Edits to a minibinder against a Listeria DUF2577 family protein

The target was a DUF2577 family protein from Listeria.

Target sequence: MKRQIQQIVMGIMQTSGSADFIPALVVSDTPLRIKIKDNDKLILEDEQLILSETVSEKALASGDSVMLGQLQGGQQFFVIDKIAR

Starting binder: SEAEIRRRKQLIERTKQLLAELEYMVEELGEPTPDNEELLYLMRKVIRLAKKIVKGEATEEDIFNFKVAAFSVVQRIMN

Predicted complex (target, then binder):
């Protein structure tokens, strides 16, 4: 049941059209720095990051995987949630 | 375009599948408890937005909020 729901949602996330959803890695928590997977040269910090309510209530730690939503022309990213293992 | 139409149809089809699964889970959970009230709130939000998508009434903002909420539901149920 849970695995099936996960598969359906991940398929939905990968459906193009309205926004890009991108997996990323937290490389530093203080200050918050997040690296988009498959691109070691693209590290996001500070004003580029907007935290969801869910993520704001949790402490992100170095090594955590997160999902990003790309906003308005790619200058800002919304940190949606941690990715469960 | 043809690609956009195909993407929209795929979104609707997967959203119908998700809607069925979440409506079942919401019914099984019953009344909110302190332990699951946040999850239940998110699931109901996903259901509401999913219904708009299936009816073809969702805006692009609705679809974005749907994807955000749906992902958050998954992360909570997998943890």
């Amino acid at each position: 049941m849970k695995r099936q729901i996960q598969q359906i949602v991940m398929g939905i996330m990968q459906t193009s059209g309205s926004a890009d959803f991108i997996p990323a890695l937290v490389v530093s928590d203080t200050p918050l720095r997040i690296k988009i997977k498959d691109n070691d040269k693209l590290i996001l910090e500070d004003e580029q990051l907007i935290l969801s309510e869910t993520v704001s209530e949790k402490a992100l730690a170095s090594g955590d995987s997160v999902m990003l939503g790309q906003l308005q022309g790619g200058q800002q990213f919304f940190v949606i949630d941690k990715i469960a293992r | 375009s043809e690609a956009e139409i195909r993407r929209r149809k795929q979104l609707i089809e997967r959203t119908k599948q998700l809607l069925a699964e979440l409506e079942y889970m919401v019914e099984e959970l019953g009344e909110p408890t302190p332990d699951n009230e946040e999850l239940l709130y998110l699931m109901r939000k996903v259901i509401r937005l999913a219904k708009k998508i299936v009816k073809g009434e969702a805006t692009e903002e609705d679809i974005f909020n749907f994807k955000v909420a749906a992902f958050s539901v998954v992360q909570r149920i997998m943890n």

All structures and binding effects described here were predicted by computation, and none was measured.

The E60K/I63T mutant, set against the starting binder, was predicted to be inferior. Both edits lay in the binder's third helix, where Glu60 had rested on target Ser18 and Ile63 had made no lasting contact. The mutant could not be placed reliably, so the charge reversal and the lost hydrophobic bulk could not be told apart.

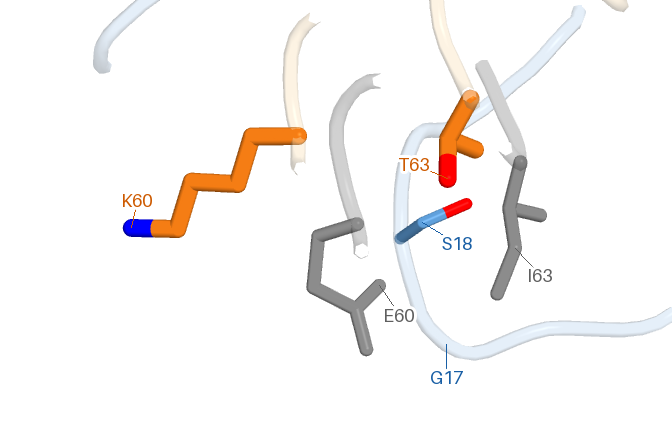
E60K and I63T near target Gly17 and Ser18, overlaid on the parent's pose, with old side chains gray, new ones orange and target residues blue. In every panel, a dashed line is a polar contact in that particular model; only those that persist from model to model count as bonds in the text.

The model indicated that M25Q with I63L weakened the interface. Binder Met25, in the first helix, had lain against target Ile5, a greasy partner that a polar glutamine might suit less well. However, no dependable pose emerged, and the edit at position 63 may also have contributed.

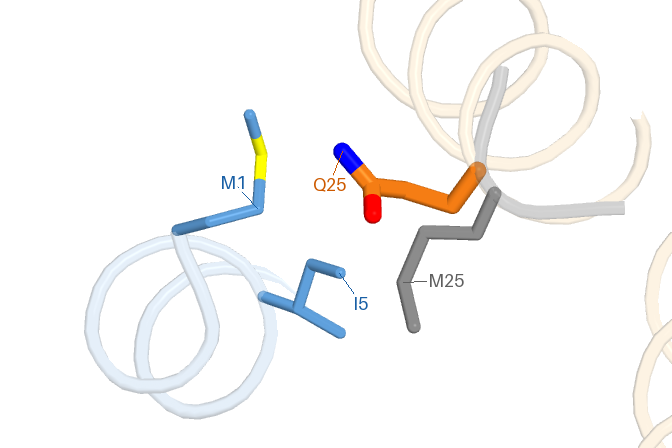
M25Q near target Met1 and Ile5, overlaid on the parent's pose.

With F64W and R76G, both in the third helix, predicted binding stayed put. Binder Phe64 had sat among target Ala19, Phe21, Leu71 and Phe78. The larger tryptophan kept only Phe21 and added Gly69, while Arg76 had merely grazed target Thr54. Binder Val68 lost its contacts and Met78 gained one, with no clear net effect, so the starting binder remained the parent sequence.

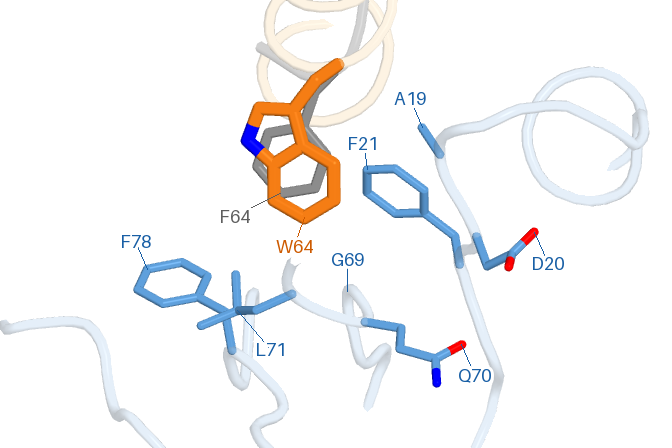
F64W among target Ala19, Phe21, Gly69, Leu71 and Phe78.

The R14W/K67I mutant proved far superior in the prediction and became the parent sequence. In the first helix, Trp14 gave up the arginine's hydrogen bond to the backbone of target Gly11 but spread across Ile8, Gly11, Ile12 and Thr15. In the third, Ile67 kept the lysine's contacts with target Ile12, Met13 and Phe21, losing its bond to the Thr15 backbone. Both edits replaced a charge with a hydrophobic group on a greasy surface, a plausible source of the gain. Binder Glu38 and Arg76 also formed salt bridges with target Lys58 and Asp81, respectively.

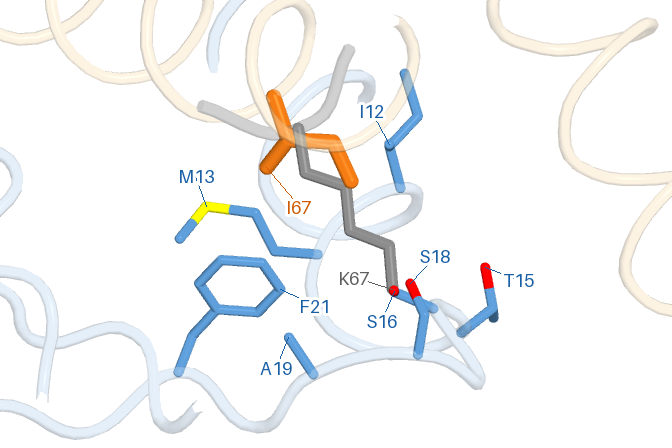
K67I beside target Ile12, Met13, Thr15 and Phe21.

According to the model, K45F with F66L greatly weakened the interface. Binder Lys45, in the second helix, had formed a salt bridge with target Glu53, and phenylalanine found no steady partner there. Leu66 still touched target Ile12, as Phe66 had. The lost charge pair seemed the likelier cause, although the bridge from binder Glu38 to target Lys58 vanished too.

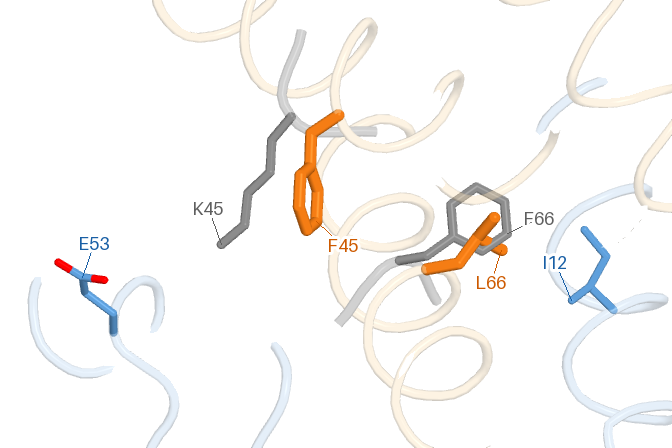
F66L and K45F with target Ile12 and Glu53.

For L18S with R76A, computed binding fell sharply, and no trustworthy pose remained. Binder Leu18, in the first helix, had covered target Ile5 and Val9, while Arg76 had paired with target Asp81. Shortening both side chains took away a hydrophobic contact and a salt bridge together, and either loss could have mattered.

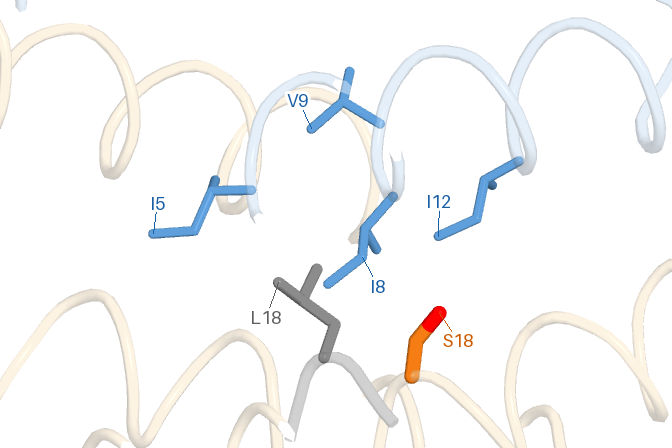
L18S facing target Ile5, Ile8, Val9 and Ile12.

Against the same parent sequence, L18W with F71T was predicted to be far inferior, again without a reliable pose. Binder Phe71, in the third helix, had spanned target Met13, Met67, Ile80 and Asp81, a surface threonine was probably too small to cover. Tryptophan may also have been too bulky at position 18.

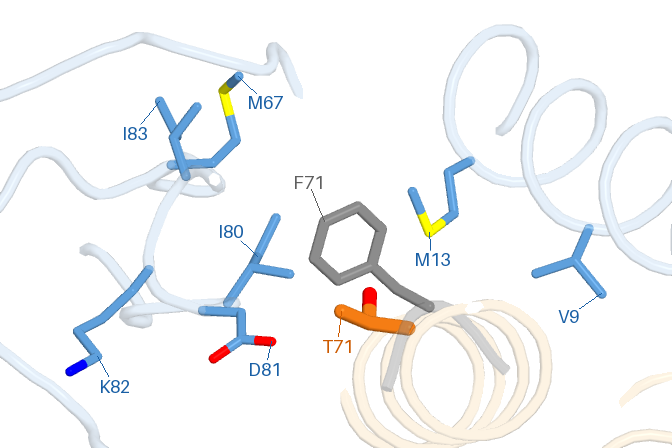
F71T among target Met13, Met67, Ile80 and Asp81.

The model found that F66E with N79D left the interface about as strong as before. Glu66 only brushed target Ile12, while binder Leu18 picked up contact with that residue. Position 79, in the binder's tail, had no stable partner either way. The ring at 66 thus looked dispensable, which pointed further toward K45F in the earlier loss. The parent sequence was kept.

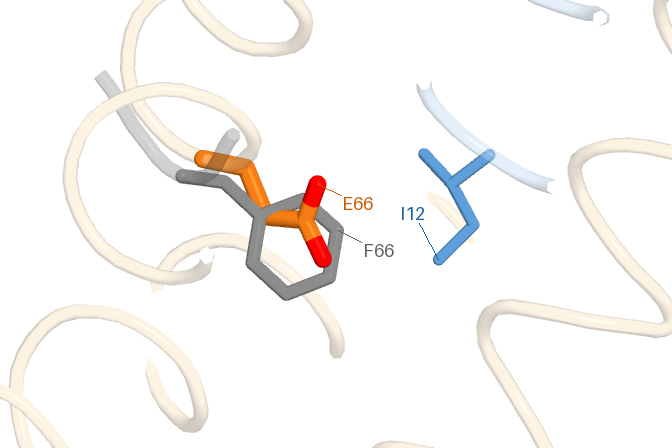
F66E beside target Ile12.

With E21D and I77V, expected binding again held level, and neither edit was adopted. In the first helix, Asp21 kept the glutamate's contact with target Ile5, added Met1 and hydrogen-bonded to Gln4. At the end of the third helix, Val77 retained target Lys2 but no longer reached Ile5. Small gains and losses may have cancelled.

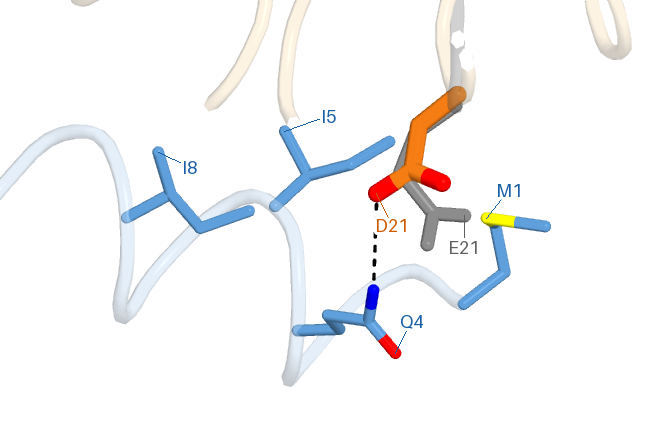
E21D near target Met1, Gln4 and Ile5.

The T15S/E21L mutant was predicted to be superior and became the parent sequence. Binder Thr15 had scarcely touched target Ile12, and serine made no lasting contact. Leu21 lay against target Met1 and Ile5. Aspartate had reached the same pair without an overall gain, so the benefit plausibly came from covering them with an uncharged, hydrophobic side chain, though E21L was never tested alone.

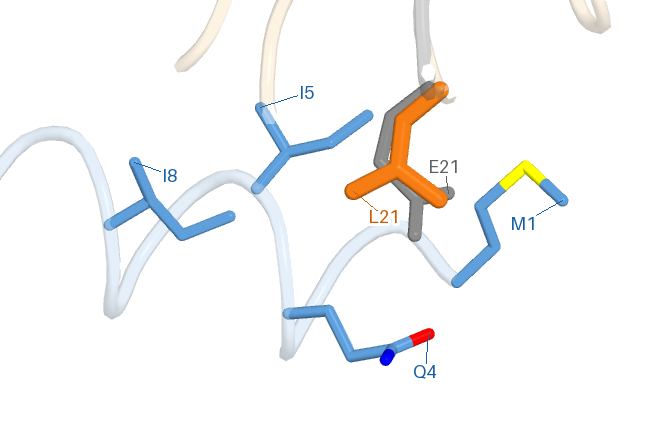
E21L near target Met1, Gln4, Ile5 and Ile8.

In the model, E38K with F64P severely weakened the interface and left the pose uncertain. Binder Glu38, in the second helix, had paired with target Lys58, which a lysine would tend to repel. Proline removed the ring that had sat on target Ala19, Phe21, Leu71 and Phe78, and could also have distorted the third helix.

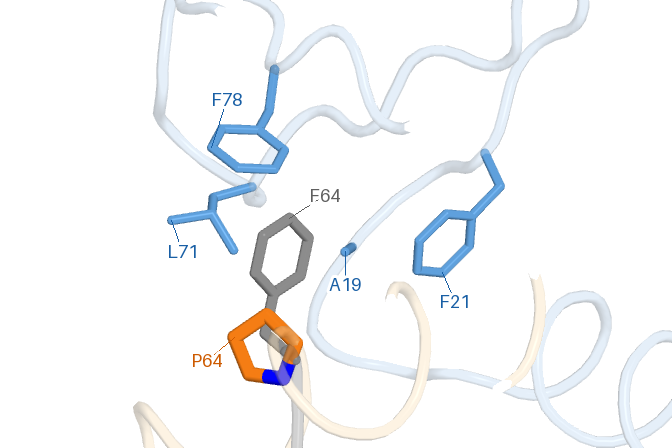
F64P near target Ala19, Phe21, Leu71 and Phe78, overlaid on the parent's pose.

With R7L and I67K, predicted binding dropped steeply. Binder Arg7, in the first helix, had touched target Gly17, whereas leucine only skimmed Thr15 and Ser16. The restored Lys67 kept the contacts with target Ile12, Met13 and Phe21 and added hydrogen bonds to Thr15 and Ser16. Those bonds may not have repaid the cost of placing a charge against hydrophobic residues, although the loss of Arg7 confounded the comparison.

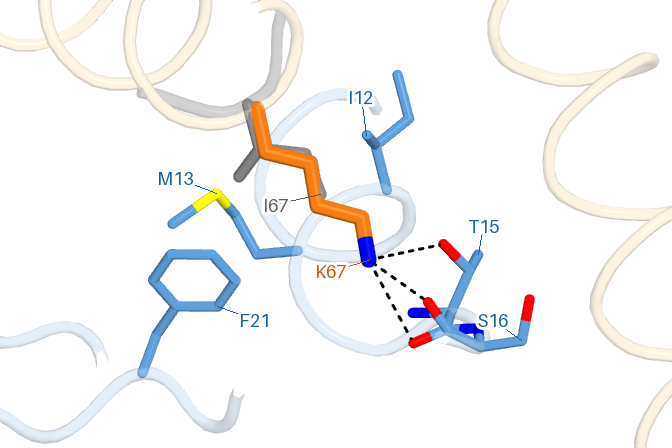
I67K among target Ile12, Met13, Thr15, Ser16 and Phe21.

The W14N/I67K mutant also came out far inferior to the parent sequence in the prediction. Of the target residues Trp14 had covered, Asn14 reached only Ile12. Lys67 touched the same residues as isoleucine, this time without hydrogen bonds. The result supported the value of hydrophobic groups at 14 and 67 as a pair, without apportioning it.

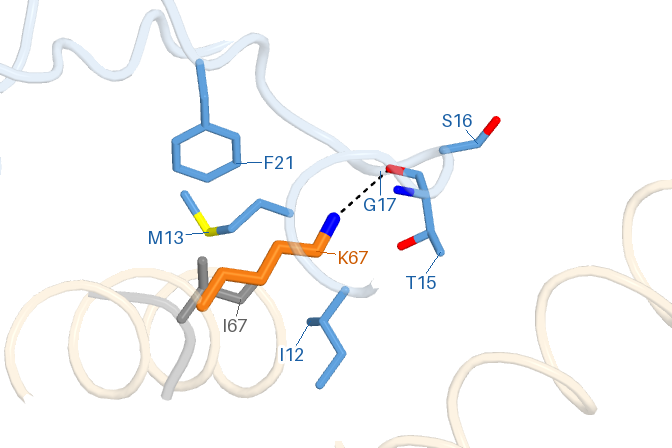
I67K beside target Ile12, Met13 and Phe21.

The model indicated that R7Q with L22E, both in the first helix, weakened the interface considerably. Gln7 lost target Gly17 and just grazed Thr15, while position 22 was only marginally in touch with target Ile5 before and after. These contacts did little to explain so large a drop. Glutamate may have disturbed the binder's own packing, or Arg7 may have mattered more than it appeared to.

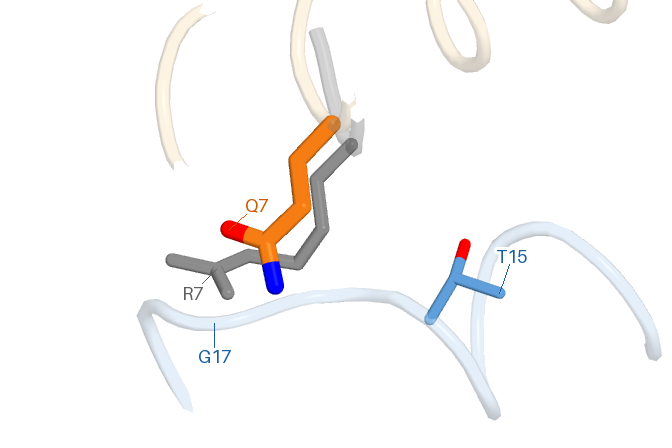
R7Q near target Thr15 and Gly17.

For Q75I with I77M, at the end of the third helix, computed binding went down heavily and no credible pose was found. Binder Gln75 had hydrogen-bonded to the backbone of target Ala84, which an isoleucine side chain cannot do. Ile77 had sat against target Lys2 and Ile5, and although valine had been tolerated there, the longer methionine may have fitted differently.

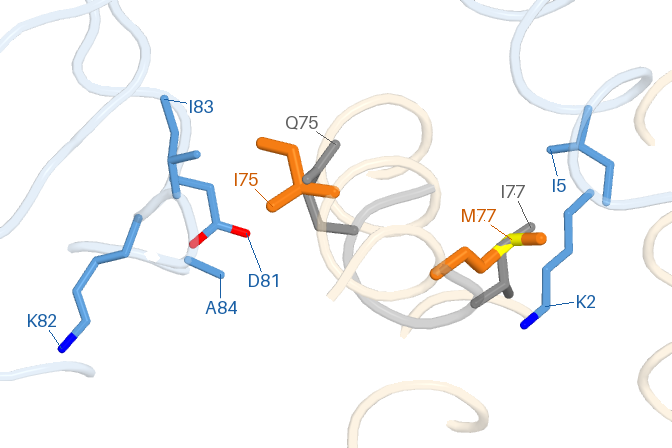
I77M and Q75I with target Lys2, Ile5, Ile83 and Ala84.

Set against the parent sequence, Y41L with V74F was predicted to be far inferior and could not be positioned with confidence. Binder Tyr41, in the second helix, had only brushed target Glu53. Val74, in the third, had nestled against target Ile5, Gln6 and Val9, where a phenyl ring probably had too little room.

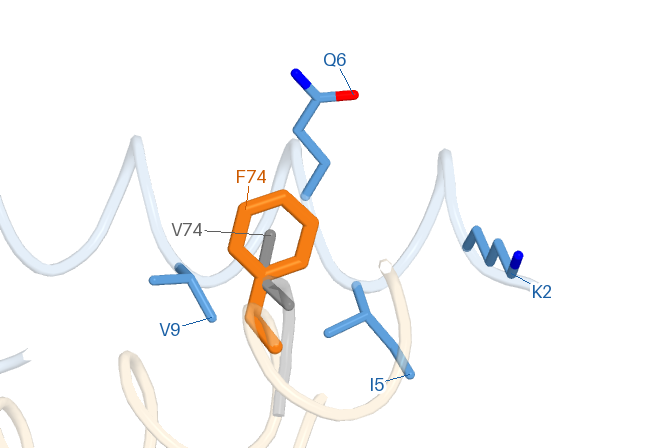
V74F against target Ile5, Gln6 and Val9.

According to the model, E38I with V74S strengthened the interface, and both edits were kept. Ile38 traded the salt bridge with target Lys58 for contact with Thr54, which binder Leu42 now touched as well. Ser74 let go of target Ile5 but stayed against Gln6 and Val9, with a backbone hydrogen bond to Gln6. Binder Ser72 and Gln75 gained contacts with target Asp81 and Ile83, respectively. A smaller residue at 74 may have let the helix settle closer, consistent with the phenylalanine result, but the two edits were not separated.

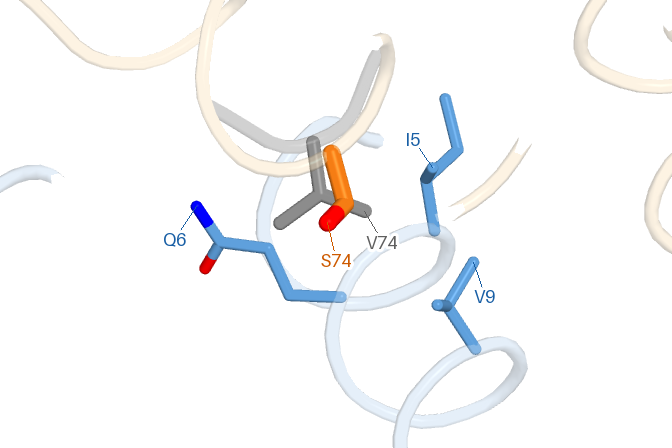
V74S against target Ile5, Gln6 and Val9.

That mutant was the best design overall, carrying R14W, T15S, E21L, E38I, K67I and V74S. It had a confidently modelled interface and was predicted to bind far better than the starting binder.

Final binder: SEAEIRRRKQLIEWSKQLLALLEYMVEELGEPTPDNEILLYLMRKVIRLAKKIVKGEATEEDIFNFIVAAFSVSQRIMN

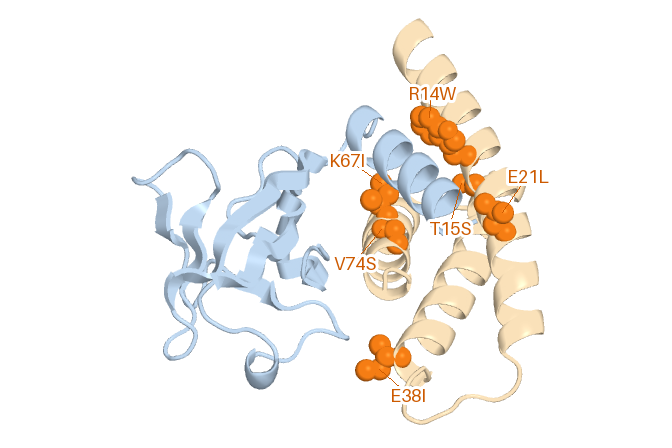
The whole final complex, with the target pale blue, the binder pale orange and the side chains that differ from the start as orange spheres.

Taken together, the predictions favored hydrophobic cover along the target's N-terminal helix: a broad aromatic at binder position 14 over Ile8 to Thr15, leucines at 18 and 21 against Ile5, and isoleucine at 67 between Ile12 and Phe21. Binder Phe64 and Phe71 carried the contact onto the target's strands, the first around Phe21 and Phe78 and the second around Met67 and Ile80. Position 74 appeared to need a small side chain, whereas 66 was forgiving.

Around that core, the favored design paired binder Lys45 with target Glu53, Arg76 with Asp81, and Gln75 with the Ala84 backbone, and set Ile38 against Thr54. The predictions argued against lysine at 67, bulk at 74, proline at 64, small polar residues at 14, 18 or 71, and a ring in place of Lys45, and they counselled caution in replacing Arg7 or Leu22. Because every edit came with a partner, each of these preferences remained an inference.